# Tuning a nanobody against the acidic loop of GreA

An aspartate sits in the middle of a long run of acidic residues on GreA, a transcription elongation factor, here from Eubacteriales. Its negatively charged loop, the neighboring strands and a second loop of small, uncharged residues form most of the site for a 116-residue nanobody.

Target sequence: MAENKRLVVTREGLQKMKEELEYKETTEKMRIAEQLKVAISYGDLSENAEYDAAKNDQAALEQRITELRAMIENAVVVDESKINTDAVNFGTRVTIVDVDDEDEEEEEYVIVGTSESDPANGKLSNESPVGAALIGAHIGETVTAVTPGGVRRLRVVNIAL

Starting nanobody: EVQLVESGGGLVQAGGSLGLSCSASGLSISRFRMGWYRQAPGKQREFVARIRINGDPKYADTVKGRFTISRDNAKNTVYLQMNSLKPEDTAVYYCSSFNHITGEYWGQGTLVTVSS

This is the structural model for those sequences.
Amino acid sequence: MAENKRLVVTREGLQKMKEELEYKETTEKMRIAEQLKVAISYGDLSENAEYDAAKNDQAALEQRITELRAMIENAVVVDESKINTDAVNFGTRVTIVDVDDEDEEEEEYVIVGTSESDPANGKLSNESPVGAALIGAHIGETVTAVTPGGVRRLRVVNIAL
Amino acid sequence: EVQLVESGGGLVQAGGSLGLSCSASGLSISRFRMGWYRQAPGKQREFVARIRINGDPKYADTVKGRFTISRDNAKNTVYLQMNSLKPEDTAVYYCSSFNHITGEYWGQGTLVTVSS
């Protein structure tokens, strides 16, 4: 089946992509252009390690710029005004607790698209096993999810924006 | 890549004190329950202390009153202050992190030896 071509992102996520793109298209391009200019001043390009390094950096930069442009072009921003908190969904901030955790540790995650996923820092992909299990759950509801530490029974304690 | 790196272990005389620290990278400890465990030669690893995301500490009965766990989220570091050390406290001490989604991360451990 075809890969999902759309990137569902938050407003903040899209803004960060645009900021990275601008930085790379202006500042980094200028830096590499200067590197090439300096390397060319050495004369013999066929044996010029600084020229080779700068060309490699240029290729990597151009690849990243192409990736960023494609991600931005295919991005679908969640309309925050249309997100309701009756159930866990993309863009909601969900608080969960493992029902078997004697410490009753409450943890908060924002449901994001896979491109923004960073579970160790509170960003949980809607396509991950845990994120998918949480989608559609209401406050008070317990879902079963597979995690690296095993199968967990997670109760939704709060849903907010 | 997530890494937990313990430091501060060493040799100390009974009755002395020692401070351990655990520096984290690749995660923000502010989102994790952090803990200390230890393993003495020939024994199973045992719970020492943990500190919840909200800062609430818990200790094993064998160390209560002598050990203090704390966290500094700004430095991404968790600490274990060990006072009134006994030979029975000799062990490799491991830092751990836990949350419901990622599970457990473990450090490599730091050796604490308490001499008579």

All structures and outcomes here are computed predictions, with no experiment behind them. Numbering runs sequentially along each chain, without an antibody scheme. Each mutant is compared with the template, the best design so far.

## Arg52Lys

With Arg52Lys, the complex is predicted to be about as stable as before. In CDR2, Arg52 lies against the target's Glu105 and forms a salt bridge with it. Lysine stays against Glu105 but trades the bridge for a hydrogen bond to the backbone of target Asp103, suggesting that this bridge is dispensable. The template keeps arginine.

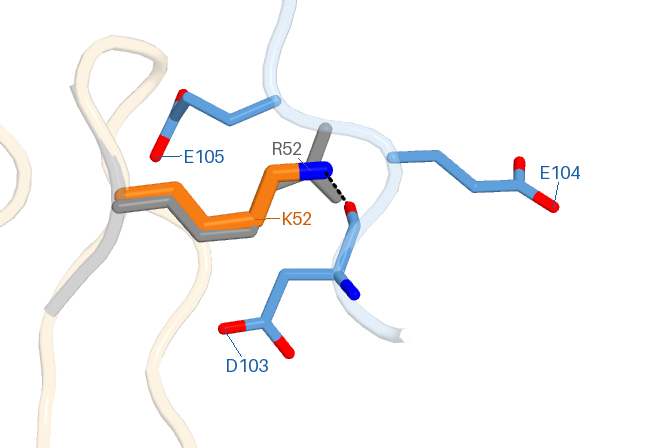
Arg52Lys, with the old side chain in gray, the new one in orange and target Asp103, Glu104 and Glu105 in blue. In every panel, a dashed line is a polar contact in that particular model; the text counts only contacts that most of the models share.

## Asn99Leu

Asn99Leu seems to hurt predicted binding. In CDR3, Asn99 rests on the target's Glu107 and hydrogen-bonds to its Tyr109. Leucine's side chain cannot make that bond and only grazes Glu107, while binder Ile53 loses its backbone hydrogen bond to target Glu105. The polar amide probably suits this spot better, and it stays.

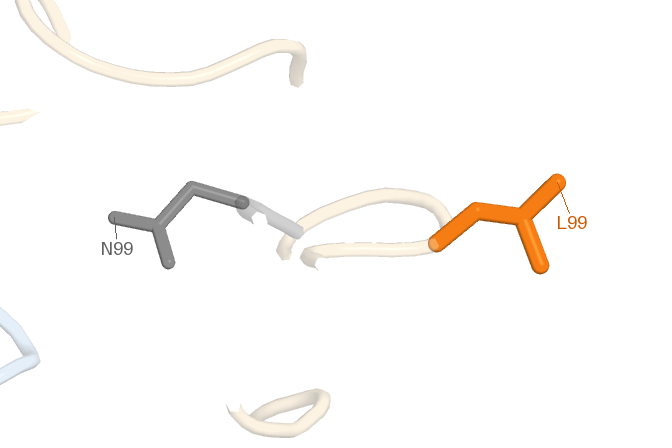
Asn99Leu, with the old binder laid onto the new pose.

## Arg33Tyr

When Arg33Tyr is introduced, the modeled complex is far weaker. Arg33, in CDR1, forms salt bridges with the target's Asp101 and Asp103. With tyrosine, the binder cannot be placed reliably, so there are no new contacts to interpret. Losing a positive charge beside the acidic loop is the likely cause, and the mutation is dropped.

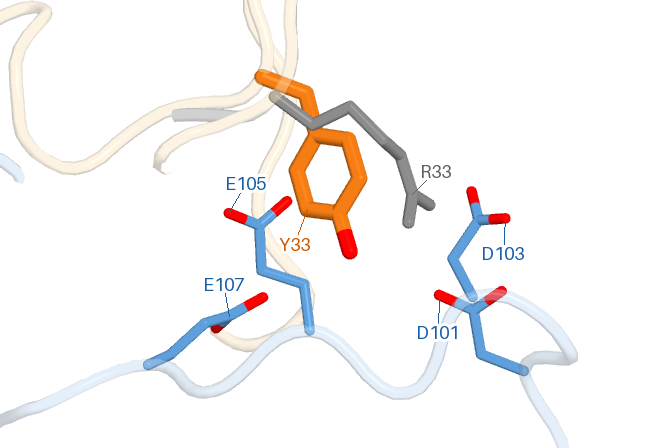
Arg33Tyr with target Asp101, Asp103, Glu105 and Glu107.

## Ser28Ala

With Ser28Ala, predicted binding holds about steady. The backbone of Ser28, in CDR1, hydrogen-bonds to the target's Asn121, whereas alanine only brushes that residue and neighboring Ala120. Serine's contact apparently contributes little, and the template is unchanged.

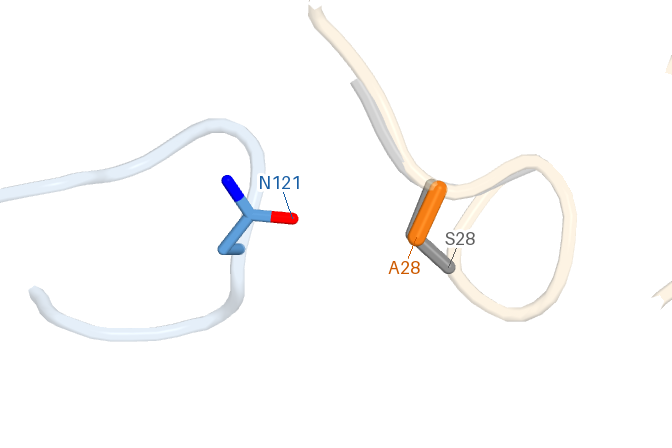
Ser28Ala beside target Asn121.

## Lys58Asn

Grafting Lys58Asn onto the template leaves its predicted grip essentially unchanged. Lys58, in CDR2, hardly reaches the target's Asp103, and asparagine makes no lasting contact. Binder Arg52 moves its salt bridge from target Glu105 to Asp103. Position 58 looks peripheral, and lysine remains.

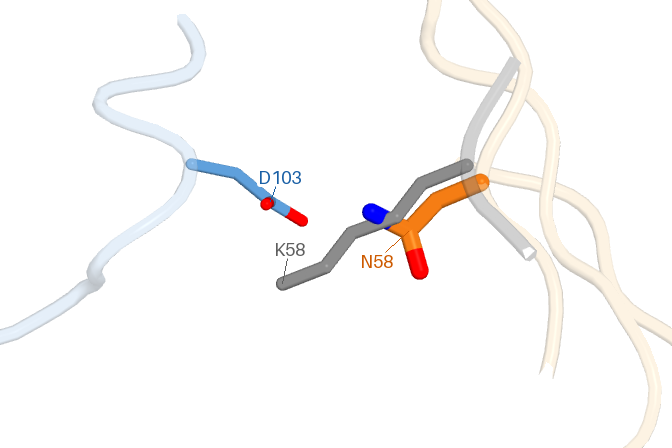
Lys58Asn with target Asp103.

## His100Arg

When His100Arg is modeled, the complex is destabilized. His100, in CDR3, nestles among the target's Val97, Asp98, Asp101, Glu107 and Leu154, hydrogen-bonding to the backbone at Asp98 and Glu105.

Arginine gains salt bridges to Asp98 and Asp101, but gives up those hydrogen bonds and the contacts with Val97 and Leu154. The fit of the compact ring seems to matter more than added charge, so histidine stays.

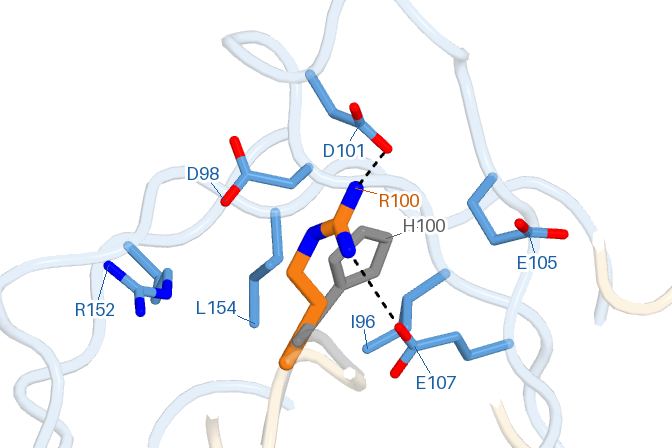
His100Arg among target residues including Asp98, Asp101, Glu107 and Leu154.

## Ile53Val

If the binder acquires Ile53Val, the complex is expected to be less stable. Ile53, in CDR2, leans on the target's Glu105 and makes a backbone hydrogen bond to it. Valine, one carbon shorter, does the same. The cost may be indirect, since binder Arg31 loses its bond to the backbone of target Asn121 and binder Arg52 loses its bridge to Glu105. Isoleucine is retained.

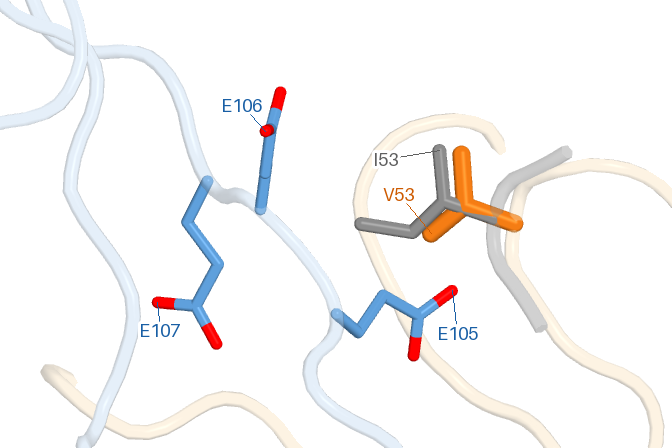
Ile53Val with target Glu105, Glu106 and Glu107.

## Ile53Thr

Ile53Thr appears to weaken modeled binding. Threonine preserves isoleucine's contacts with the target's Glu105 and adds a hydrogen bond to it, yet the same contacts vanish elsewhere as with valine. A hydroxyl apparently cannot make up for a smaller side chain, and the template stands.

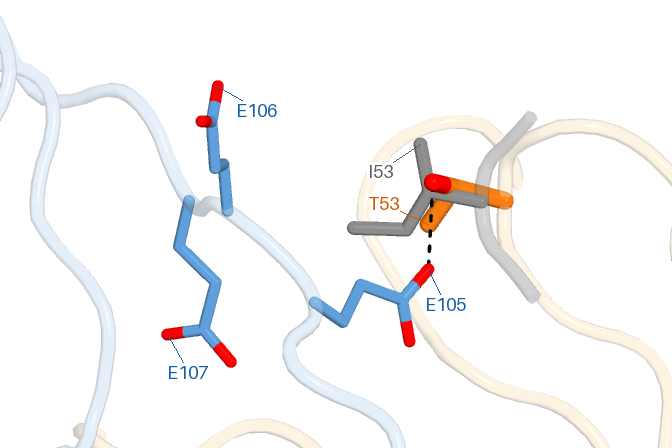
Ile53Thr with target Glu105, Glu106 and Glu107.

## Leu27Phe

When Leu27Phe is introduced, predicted binding is little different. Leu27, in CDR1, skims the target's Ala120 and Asn121. The larger phenylalanine settles against Ala120, but the closer contact brings no clear benefit, so leucine stays.

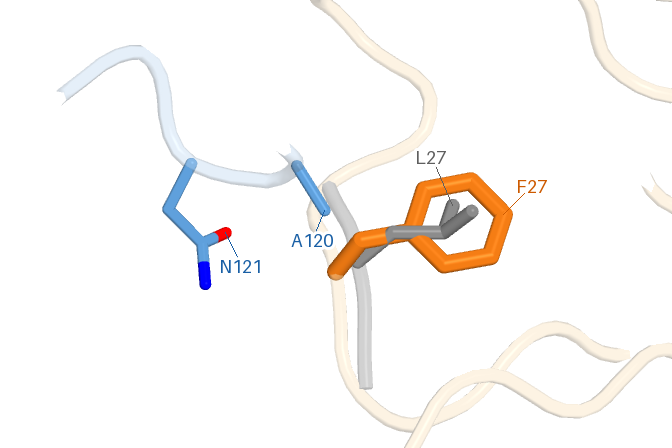
Leu27Phe near target Ala120 and Asn121, with the old binder laid onto the new pose.

## Arg33Glu

With Arg33Glu, predicted binding deteriorates sharply. The salt bridges to the target's Asp101 and Asp103 disappear, and the new carboxylate sits close to its Glu105. Attraction has probably turned into repulsion, and the template keeps arginine.

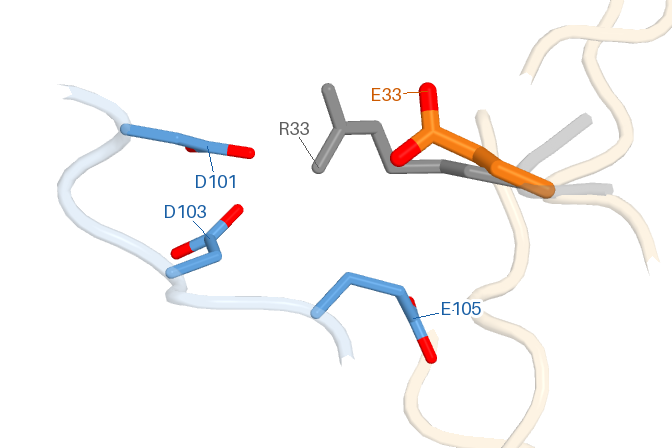
Arg33Glu with target Asp101, Asp103 and Glu105.

## Ser28Thr

Grafting Ser28Thr onto the template improves its predicted grip. Threonine keeps serine's backbone hydrogen bond to the target's Asn121, adds a side-chain bond to it, and pairs backbone to backbone with target Ala120. Its branched side chain may steady CDR1 against this loop.

Farther off, binder His100 gains hydrogen bonds to the side chains of target Asp98 and Glu107, while binder Arg52 loses its bridge to Glu105. Similar shifts occur in mutants that fare worse, so the local bonds are the likelier explanation. Ser28Thr joins the template.

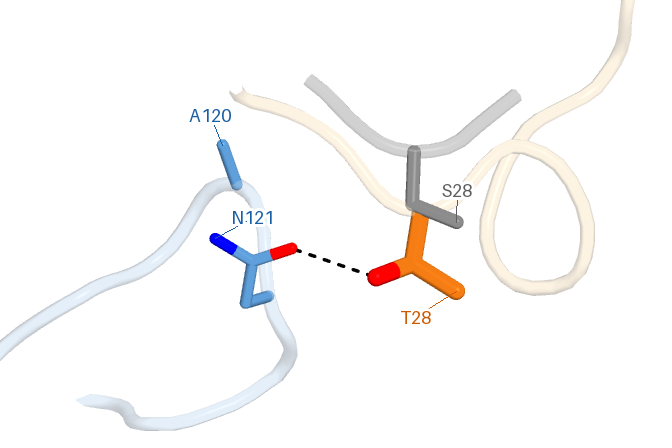
Ser28Thr beside target Ala120 and Asn121.

## Leu27Lys

Modeling Leu27Lys on the new template destabilizes the complex. Lysine, like leucine, makes only glancing contact with the target's Ala120 and Asn121, so the local contacts do not explain the result. Elsewhere, binder His100 loses its newly gained hydrogen bonds to target Asp98 and Glu107. The mutation is set aside.

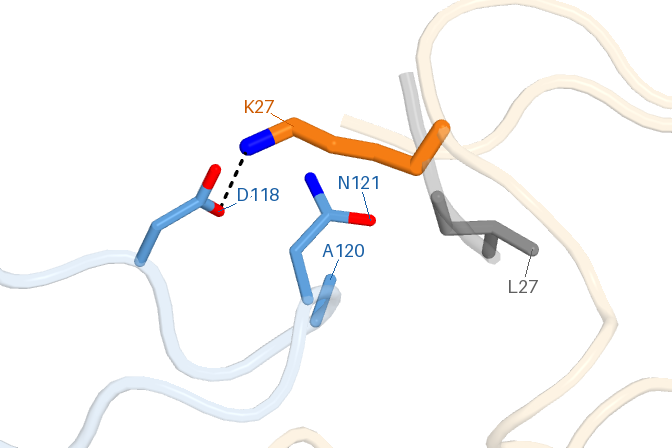
Leu27Lys with target Asp118, Ala120 and Asn121.

## Ile53Pro

With Ile53Pro, the complex is predicted to be less stable. Proline still rests on the target's Glu105, but the backbone hydrogen bond is gone, plausibly because proline has no amide hydrogen to donate. Binder Arg31 also loses its bond to target Asn121 and its contact with Gly122. Valine and threonine keep the Glu105 bond and still fall short, so isoleucine's shape probably matters too. It stays.

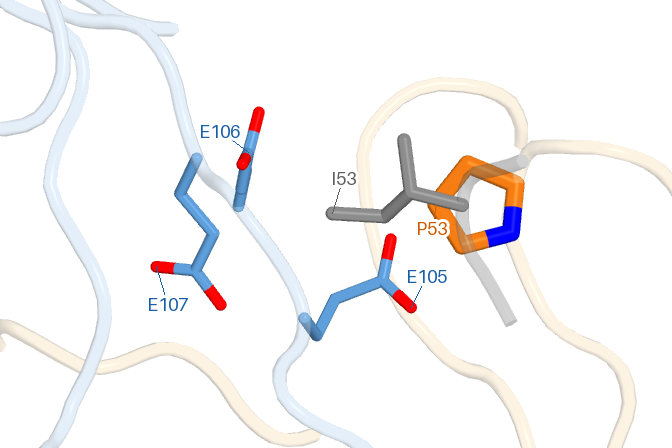
Ile53Pro with target Glu105, Glu106 and Glu107.

## Arg33Asp

Arg33Asp looks severely damaging to predicted binding. A short acidic side chain replaces the arginine that pairs with the target's Asp101 and Asp103, and no trustworthy pose emerges. Together with tyrosine and glutamate, this points to a need for positive charge here. Arg33 remains.

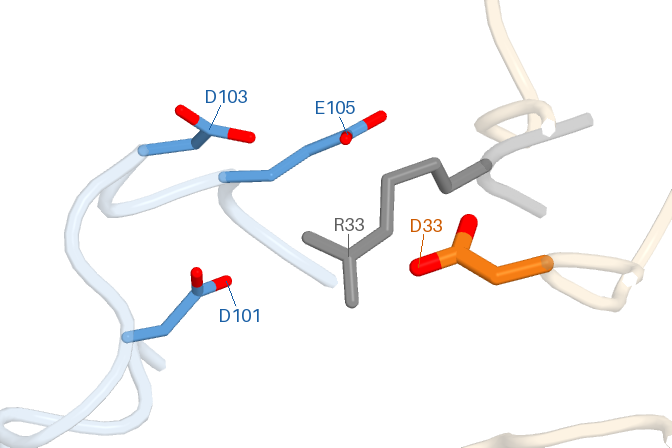
Arg33Asp with target Asp101, Asp103 and Glu105.

## Arg31His

When Arg31His is introduced, the modeled complex is tighter. Arg31, in CDR1, hydrogen-bonds to the target's backbone at Glu108 and Asn121, but lies near the like charge of target Arg93.

Histidine gives up the Asn121 bond while keeping the Glu108 bond and the packing against target Asn121 and Gly122. Being mostly neutral, it probably relieves the repulsion. Binder Thr28 also settles onto Asn121, and binder Ile53 onto target Glu107. The mutation is carried forward.

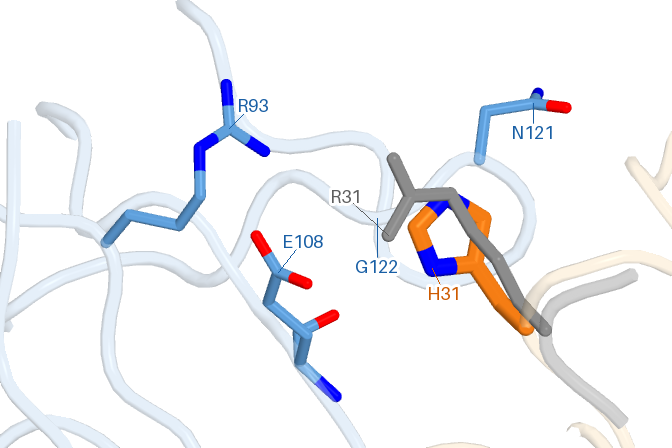
Arg31His with target Arg93, Glu108, Asn121 and Gly122.

## Ser28Thr + Arg31His

The best design overall is Ser28Thr + Arg31His. It is predicted to bind far better than the starting nanobody, with a confidently modeled interface.

Final sequence: EVQLVESGGGLVQAGGSLGLSCSASGLTISHFRMGWYRQAPGKQREFVARIRINGDPKYADTVKGRFTISRDNAKNTVYLQMNSLKPEDTAVYYCSSFNHITGEYWGQGTLVTVSS

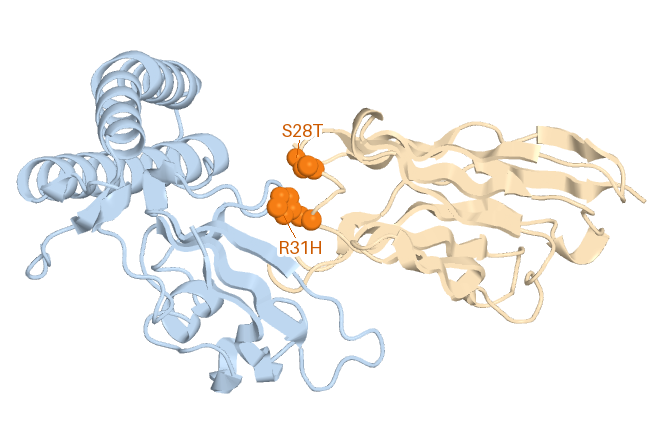
The final complex, with the target in pale blue, the binder in pale orange and the Ser28Thr + Arg31His side chains as orange spheres.

## What GreA wants from a binder

At the acidic loop, the predictions favor arginine at binder position 33, paired with target Asp101 and Asp103 and supported by binder Arg50. Positive charge is not welcome everywhere, though. Histidine outperforms arginine at binder position 31, near target Arg93, and at position 100, where fit and hydrogen bonding seem to count for more.

They also favor threonine at binder position 28 to bond with target Ala120 and Asn121, isoleucine at 53 to lie along target Glu105 and Glu107, and asparagine at 99 to reach target Tyr109. Binder Ile101, never varied, covers a hydrophobic patch formed by the target's Tyr109, Pro119, Leu124 and Val130.

The modeled binder tolerates lysine at 52, asparagine at 58 and phenylalanine at 27. The changes to avoid are lysine at 27, leucine at 99, smaller side chains or proline at 53 and, above all, acidic residues or tyrosine in place of Arg33.